# Designing a minibinder against profilin

The binder covered a largely helical face of profilin, an actin-binding protein, where the target's N-terminal and C-terminal helices lie side by side. All structures and effects on binding described here were computed, not measured.

Target sequence: MSWQSYIDQSLLGTGQVAKAAIHGMDGSAWATSKGFKVTSDQVLKIVNAFNTGTLAEFYTSGMYIGTETTESGTEQEIKYKFIKQNGKAFYVKEGDTGACIFKTNTCLIIAVYEDGMQAGNCNDVVEKLGEYLLECNF

Starting binder: MSERDRILERFNRLMRRLAREEREAAAAGDAERQEEIFEKVARAMREWFRENRELRERERRKKQ

Each variant was built from and compared with the working design, the best so far. Its changes were discarded unless noted.

1. R23I/M45H/F49L replaced the binder's Arg23, which hydrogen-bonded to the backbone of target Glu135, Met45, which lay against target Val125 and Lys128, and Phe49, which met target Gln16 and Asn121. The predicted outcome was a large decline in binding. No reliable bound arrangement emerged, so the loss could not be traced to one change.

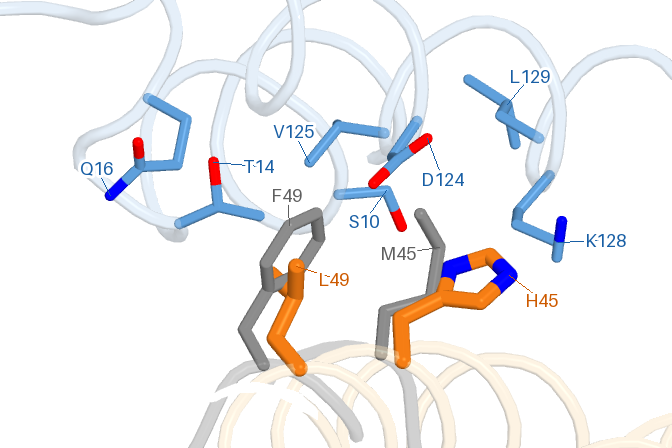
F49L and M45H near target Gln16, Val125 and Lys128, with old side chains gray, new ones orange and target residues blue. In every panel, a dashed line is a polar contact in that particular model; only those that persist from model to model count as bonds in the text.

2. M15G/E35M/A42I altered the binder's Met15, which rested on target Tyr132, and Glu35 and Ala42, which grazed target Met1 and Gln9/Ser10, respectively. The result was a large predicted loss of binding. The binder could not be placed with confidence. Glycine may have loosened the first helix, or isoleucine crowded the interface.

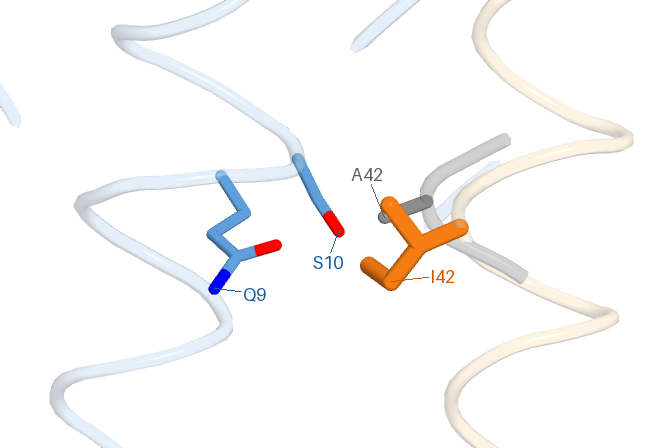
A42I beside target Gln9 and Ser10.

3. W48Y replaced the binder's Trp48, which leaned on target Asp124 and Lys128. With this change, expected affinity was much higher. Tyr48 kept the Lys128 contact and hydrogen-bonded to Asp124, although binder Phe49 left target Asn121. The smaller ring and its hydroxyl probably suited this charged patch better. This became the working design.

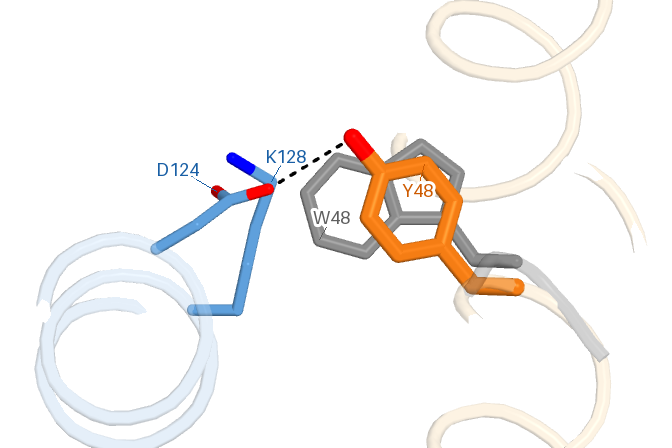
W48Y beside target Asp124 and Lys128.

4. A42G/M45Q/R46H changed the binder's Ala42, near target Gln9 and Ser10, Met45, on target Val125 and Lys128, and Arg46, over target Gly13. Modelled binding seemed far weaker than for the working design. Gln45 hydrogen-bonded to Ser10 but abandoned methionine's partners, while Gly42 and His46 made only glancing contact. The new bond apparently could not offset lost nonpolar contact or glycine's flexibility.

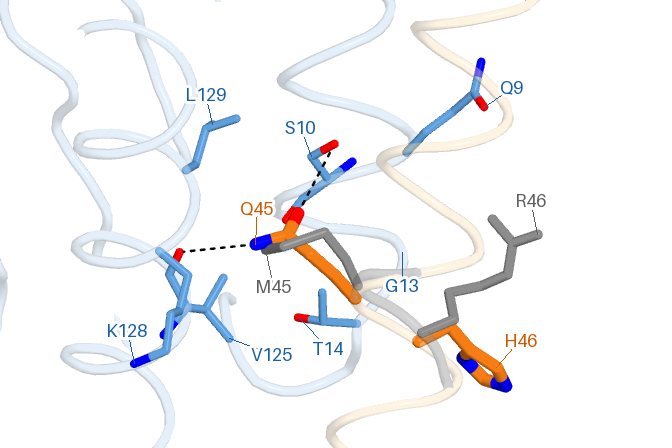
M45Q and R46H near target Ser10, Gly13, Val125 and Lys128.

5. F11E/A19I/V41I replaced the binder's Phe11, against target Lys128, Ala19, against target Tyr132 and Glu135, and Val41, also against Tyr132. The predicted outcome was a steep decline, with no dependable docking. Glutamate could in principle pair with lysine, but losing the ring or crowding Tyr132 may have mattered more.

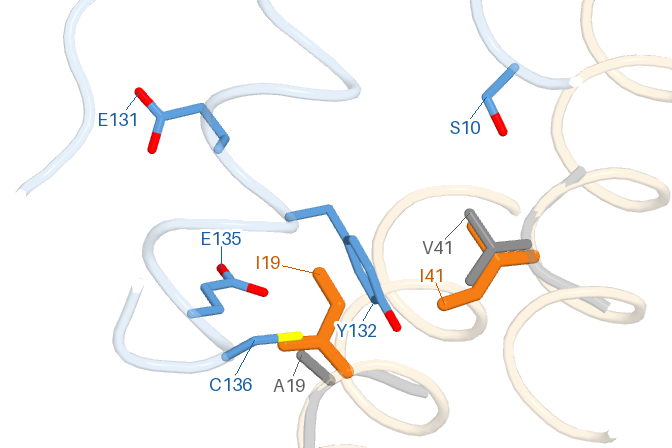
A19I and V41I near target Tyr132 and Glu135, with the variant laid onto the earlier design's pose.

6. Q34I replaced the binder's Gln34, which had no lasting target contact. The outcome was a predicted loss of binding. Ile34 brushed target Met1, and binder Glu22 gained a hydrogen bond to target Tyr132. These contacts did not explain the decline.

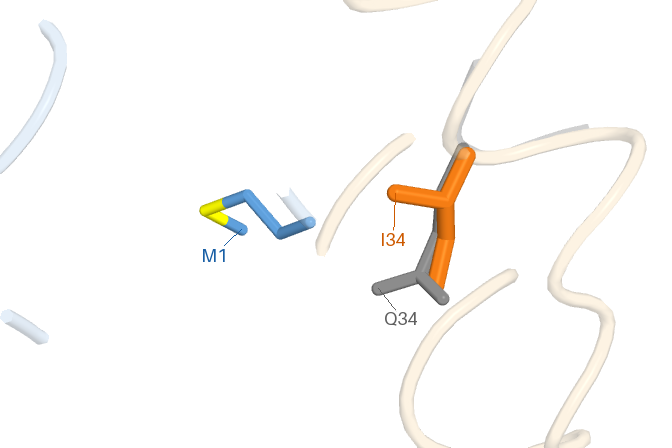
Q34I beside target Met1.

7. M1Q/A26L/R46Q changed the binder's Met1 and Ala26, neither in steady contact, and Arg46, over target Gly13. With these in place, expected affinity was higher. Leu26 reached target Phe138, Gln46 kept Gly13 and hydrogen-bonded to the backbone of target Gln9, and binder Met45 gained target Leu129. Gln1 stayed clear. Added nonpolar contact, the new bond or both may have helped. All three changes were carried forward.

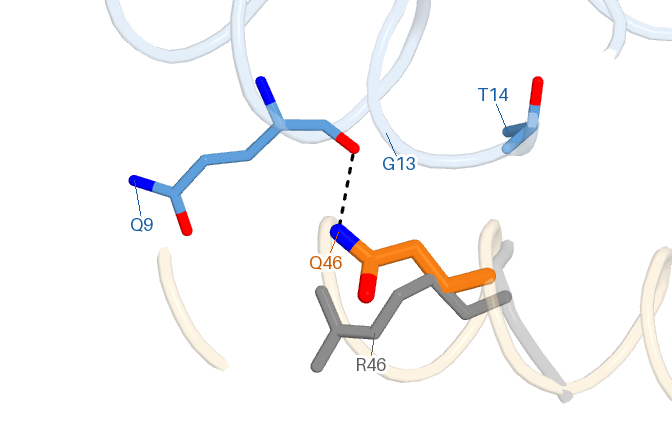
R46Q beside target Gln9, Gly13 and Thr14.

8. E22L/Q46F/R53W replaced the binder's Glu22, against target Cys136, Gln46, bonded to the target's Gln9 backbone, and Arg53, which skimmed target Thr14 and Gln16. Computed binding seemed weaker than for the working design. Leu22 added target Met1, but Phe46 lost the hydrogen bond and Trp53 found no steady partner. Binder Met45 and Phe49 also lost target Leu129 and Thr14, respectively. The losses plausibly outweighed the gain.

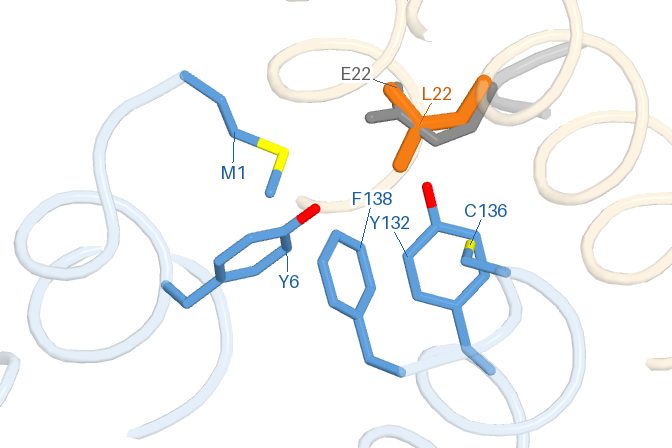
E22L near target Met1 and Cys136.

9. E22M/F38M/N52R altered the binder's Glu22, on target Cys136, Phe38, on target Met1, Ser2 and Tyr6, and Asn52, which had no steady partner. The predicted outcome was an improvement. Met22 added target Met1, Met38 added target Ser5, and Arg52 formed a salt bridge with target Asp124. Flexible nonpolar chains around the target's N-terminus and the charge pair could both have contributed. This became the working design.

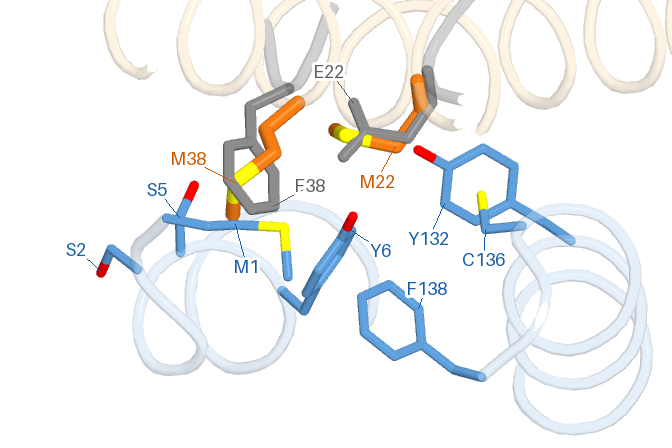
F38M and E22M near target Met1, Ser5, Tyr6 and Cys136.

10. I37M/M45L/Q46R changed the binder's Ile37, which grazed target Tyr132, Met45, on target Val125, Lys128 and Leu129, and Gln46, bonded to the target's Gln9 backbone. The result was no real change in predicted binding. Met37 stayed marginal, Leu45 moved to target Ser10, and Arg46 lost the bond. Hydrogen bonds from binder Glu35 and Tyr48 to target Ser5 and Asp124 may have compensated.

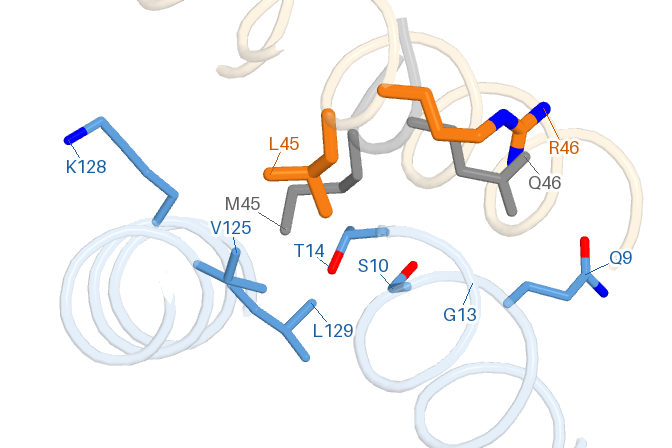
M45L and Q46R near target Gln9, Ser10, Val125 and Leu129.

11. I37V shortened the binder's Ile37, in light contact with target Tyr132. Expected affinity was essentially unchanged. Val37 touched Tyr132 just as lightly, suggesting that this position contributed little.

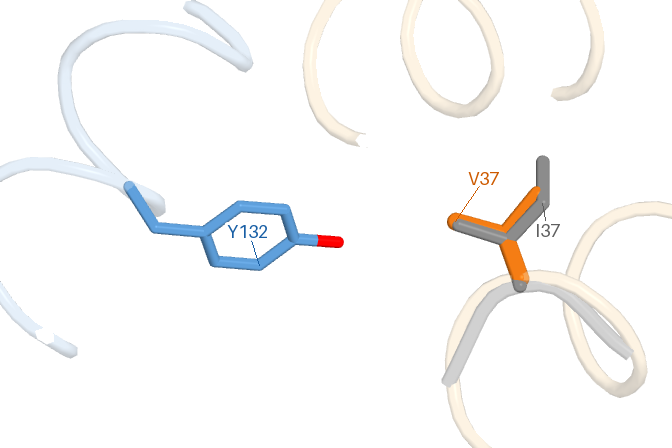
I37V beside target Tyr132.

12. F11Q/M38Q/A42N replaced the binder's Phe11, on target Lys128, Met38, across the target's N-terminal residues, and Ala42, on target Gln9. Modelled binding seemed far weaker than for the working design. The binder shifted, Gln11 and Asn42 held no steady contact, and Gln38 only brushed target Met1. The polar amides probably made poor substitutes for close-fitting nonpolar groups.

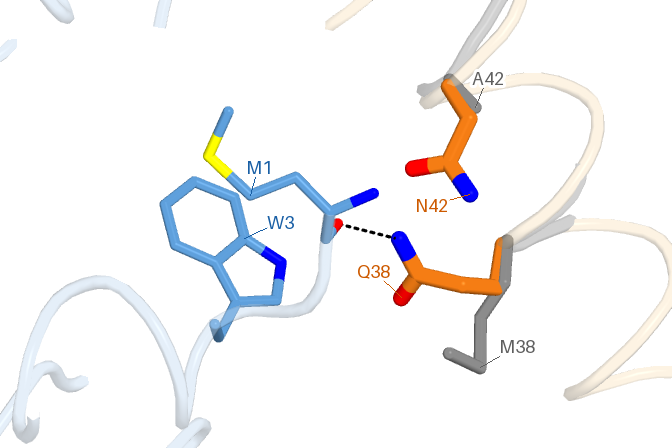
M38Q and A42N with target Met1 and Trp3, the old binder laid onto the new pose.

13. M15S/V41W/M45V changed the binder's Met15 and Val41, both on target Tyr132, and Met45, on target Val125, Lys128 and Leu129. The predicted outcome was no appreciable change. Ser15 and Val45 kept only faint contacts, while Trp41 spread across target Ser10, Lys128, Leu129 and Tyr132. The large ring may have made up for its shrunken neighbors.

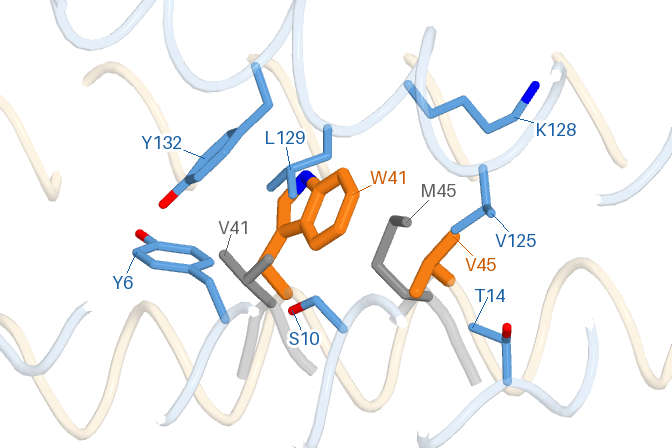
V41W and M45V near target Ser10, Lys128, Leu129 and Tyr132.

14. F11Y/M22D/F49I altered the binder's Phe11, on target Lys128, Met22, on target Met1 and Cys136, and Phe49, on target Thr14, Asp124 and Val125. The outcome was a large predicted loss of binding. Tyr11 kept Lys128, but Asp22 lost Met1, and Ile49 traded Thr14 and Asp124 for target Gln16. Binder Leu26 also left target Phe138. Thinner nonpolar coverage at both ends of the interface was a possible cause.

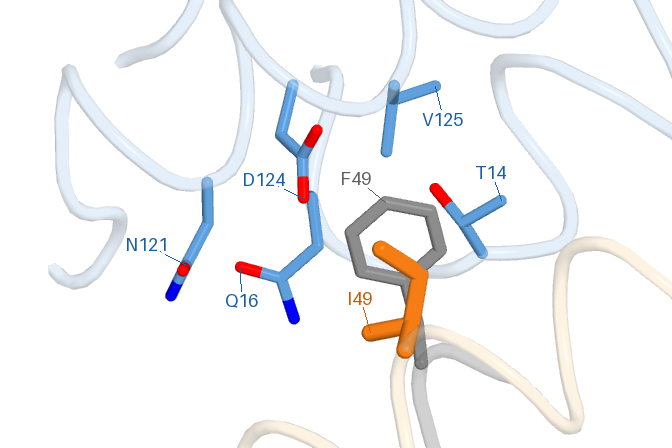
F49I near target Thr14, Gln16, Asp124 and Val125.

15. L8Y/I37F/M45Y replaced the binder's Leu8 and Ile37, which skimmed target Lys128 and Tyr132, respectively, and Met45, on target Val125, Lys128 and Leu129. Expected affinity stayed about the same. Tyr8 hydrogen-bonded to Lys128, Tyr45 bonded to the backbone of Val125 and Leu129, and Phe37 lost contact. Binder Gln46 and Tyr48 lost their hold on the target, perhaps cancelling the gains.

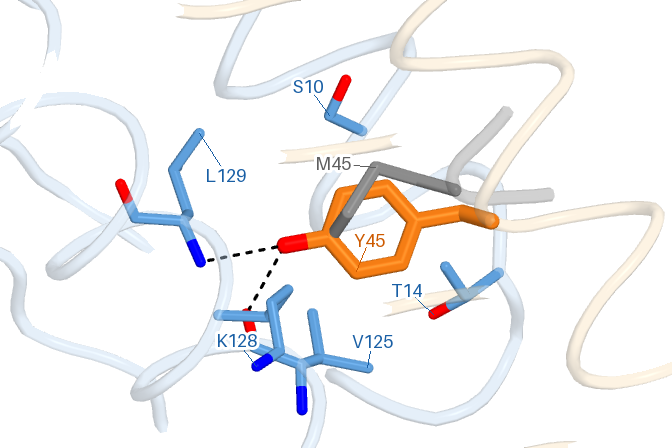
M45Y near target Ser10, Thr14, Val125, Lys128 and Leu129.

16. M38F/A42S/F49N changed the binder's Met38, on target Met1, Ser2, Ser5 and Tyr6, Ala42, on target Gln9, and Phe49, on target Thr14, Asp124 and Val125. Computed binding seemed weaker than for the working design. Phe38 lost Ser2 and Ser5, Ser42 kept Gln9, and Asn49 left Asp124 and Val125 to hydrogen-bond with target Gln16 and the Thr14 backbone. Those bonds apparently did not repay the lost surface.

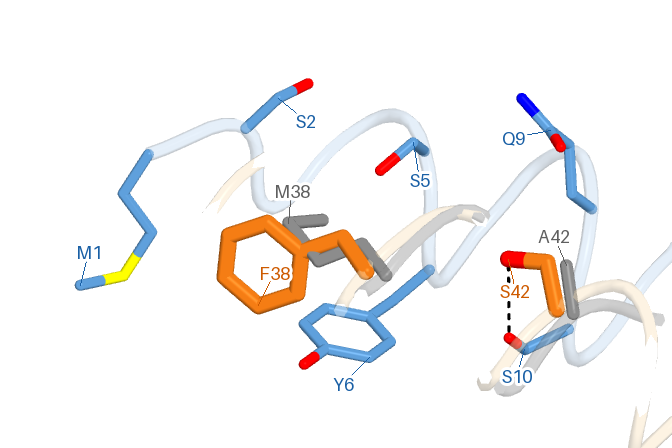
M38F and A42S near target Met1, Ser2, Ser5, Tyr6 and Gln9.

17. Y48L/F49L/R52K replaced the binder's Tyr48, on target Lys128, Phe49, on target Thr14, Asp124 and Val125, and Arg52, paired with Asp124. The predicted outcome was little or no change. Leu48 kept Lys128, Leu49 kept Thr14 and Val125, and Lys52 preserved the salt bridge. Similar chemistry evidently sufficed, so neither ring appeared essential here.

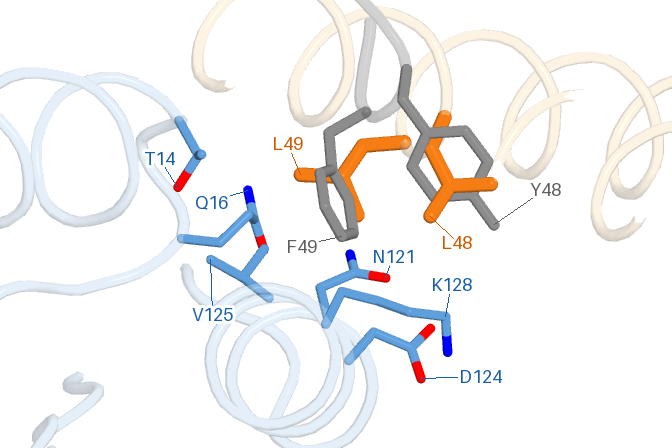
F49L and Y48L near target Thr14, Asp124, Val125 and Lys128.

The best design was variant 9, predicted to bind far better than the start. It carried M1Q/E22M/A26L/F38M/R46Q/W48Y/N52R.

Final binder: QSERDRILERFNRLMRRLAREMREALAAGDAERQEEIMEKVARAMQEYFRERRELRERERRKKQ

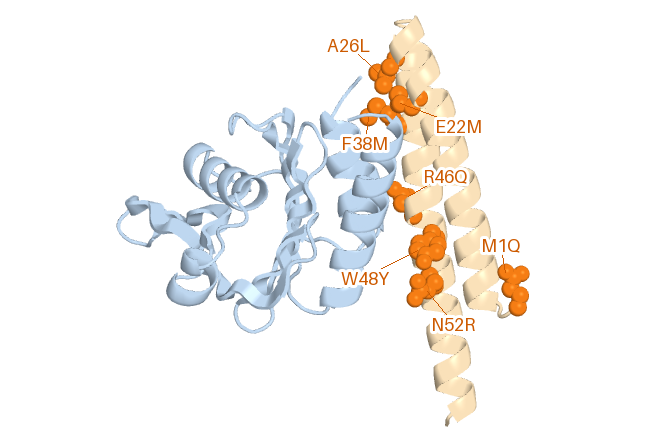
The final complex, with the target pale blue, the binder pale orange and side chains that differ from the start as orange spheres.

The predictions favored a largely nonpolar binder face with a few polar partners. Binder Phe11 and Met45 covered target Lys128, while Met15, Ala19 and Val41 surrounded target Tyr132. Binder Met22, Leu26 and Met38 covered the target's termini, and Phe49 or Leu49 covered target Val125. Tyrosine in place of tryptophan at binder position 48 was the only gain isolated to a single change. The preferred polar partners were a positive charge at 52 for target Asp124, and Gln46 and Arg23 for the backbone of target Gln9 and Glu135.

The predictions argued against isoleucine at binder position 34 and, less certainly because these changes came in groups, against replacing Phe11 or Ala42, or placing aspartate at 22, glutamine at 38 or 45, or asparagine at 49. Position 37 was tolerant, and 45 accepted other hydrophobic side chains when accompanied by further changes. Extra hydrogen bonds alone did not ensure better predicted binding, especially when nonpolar contact was given up.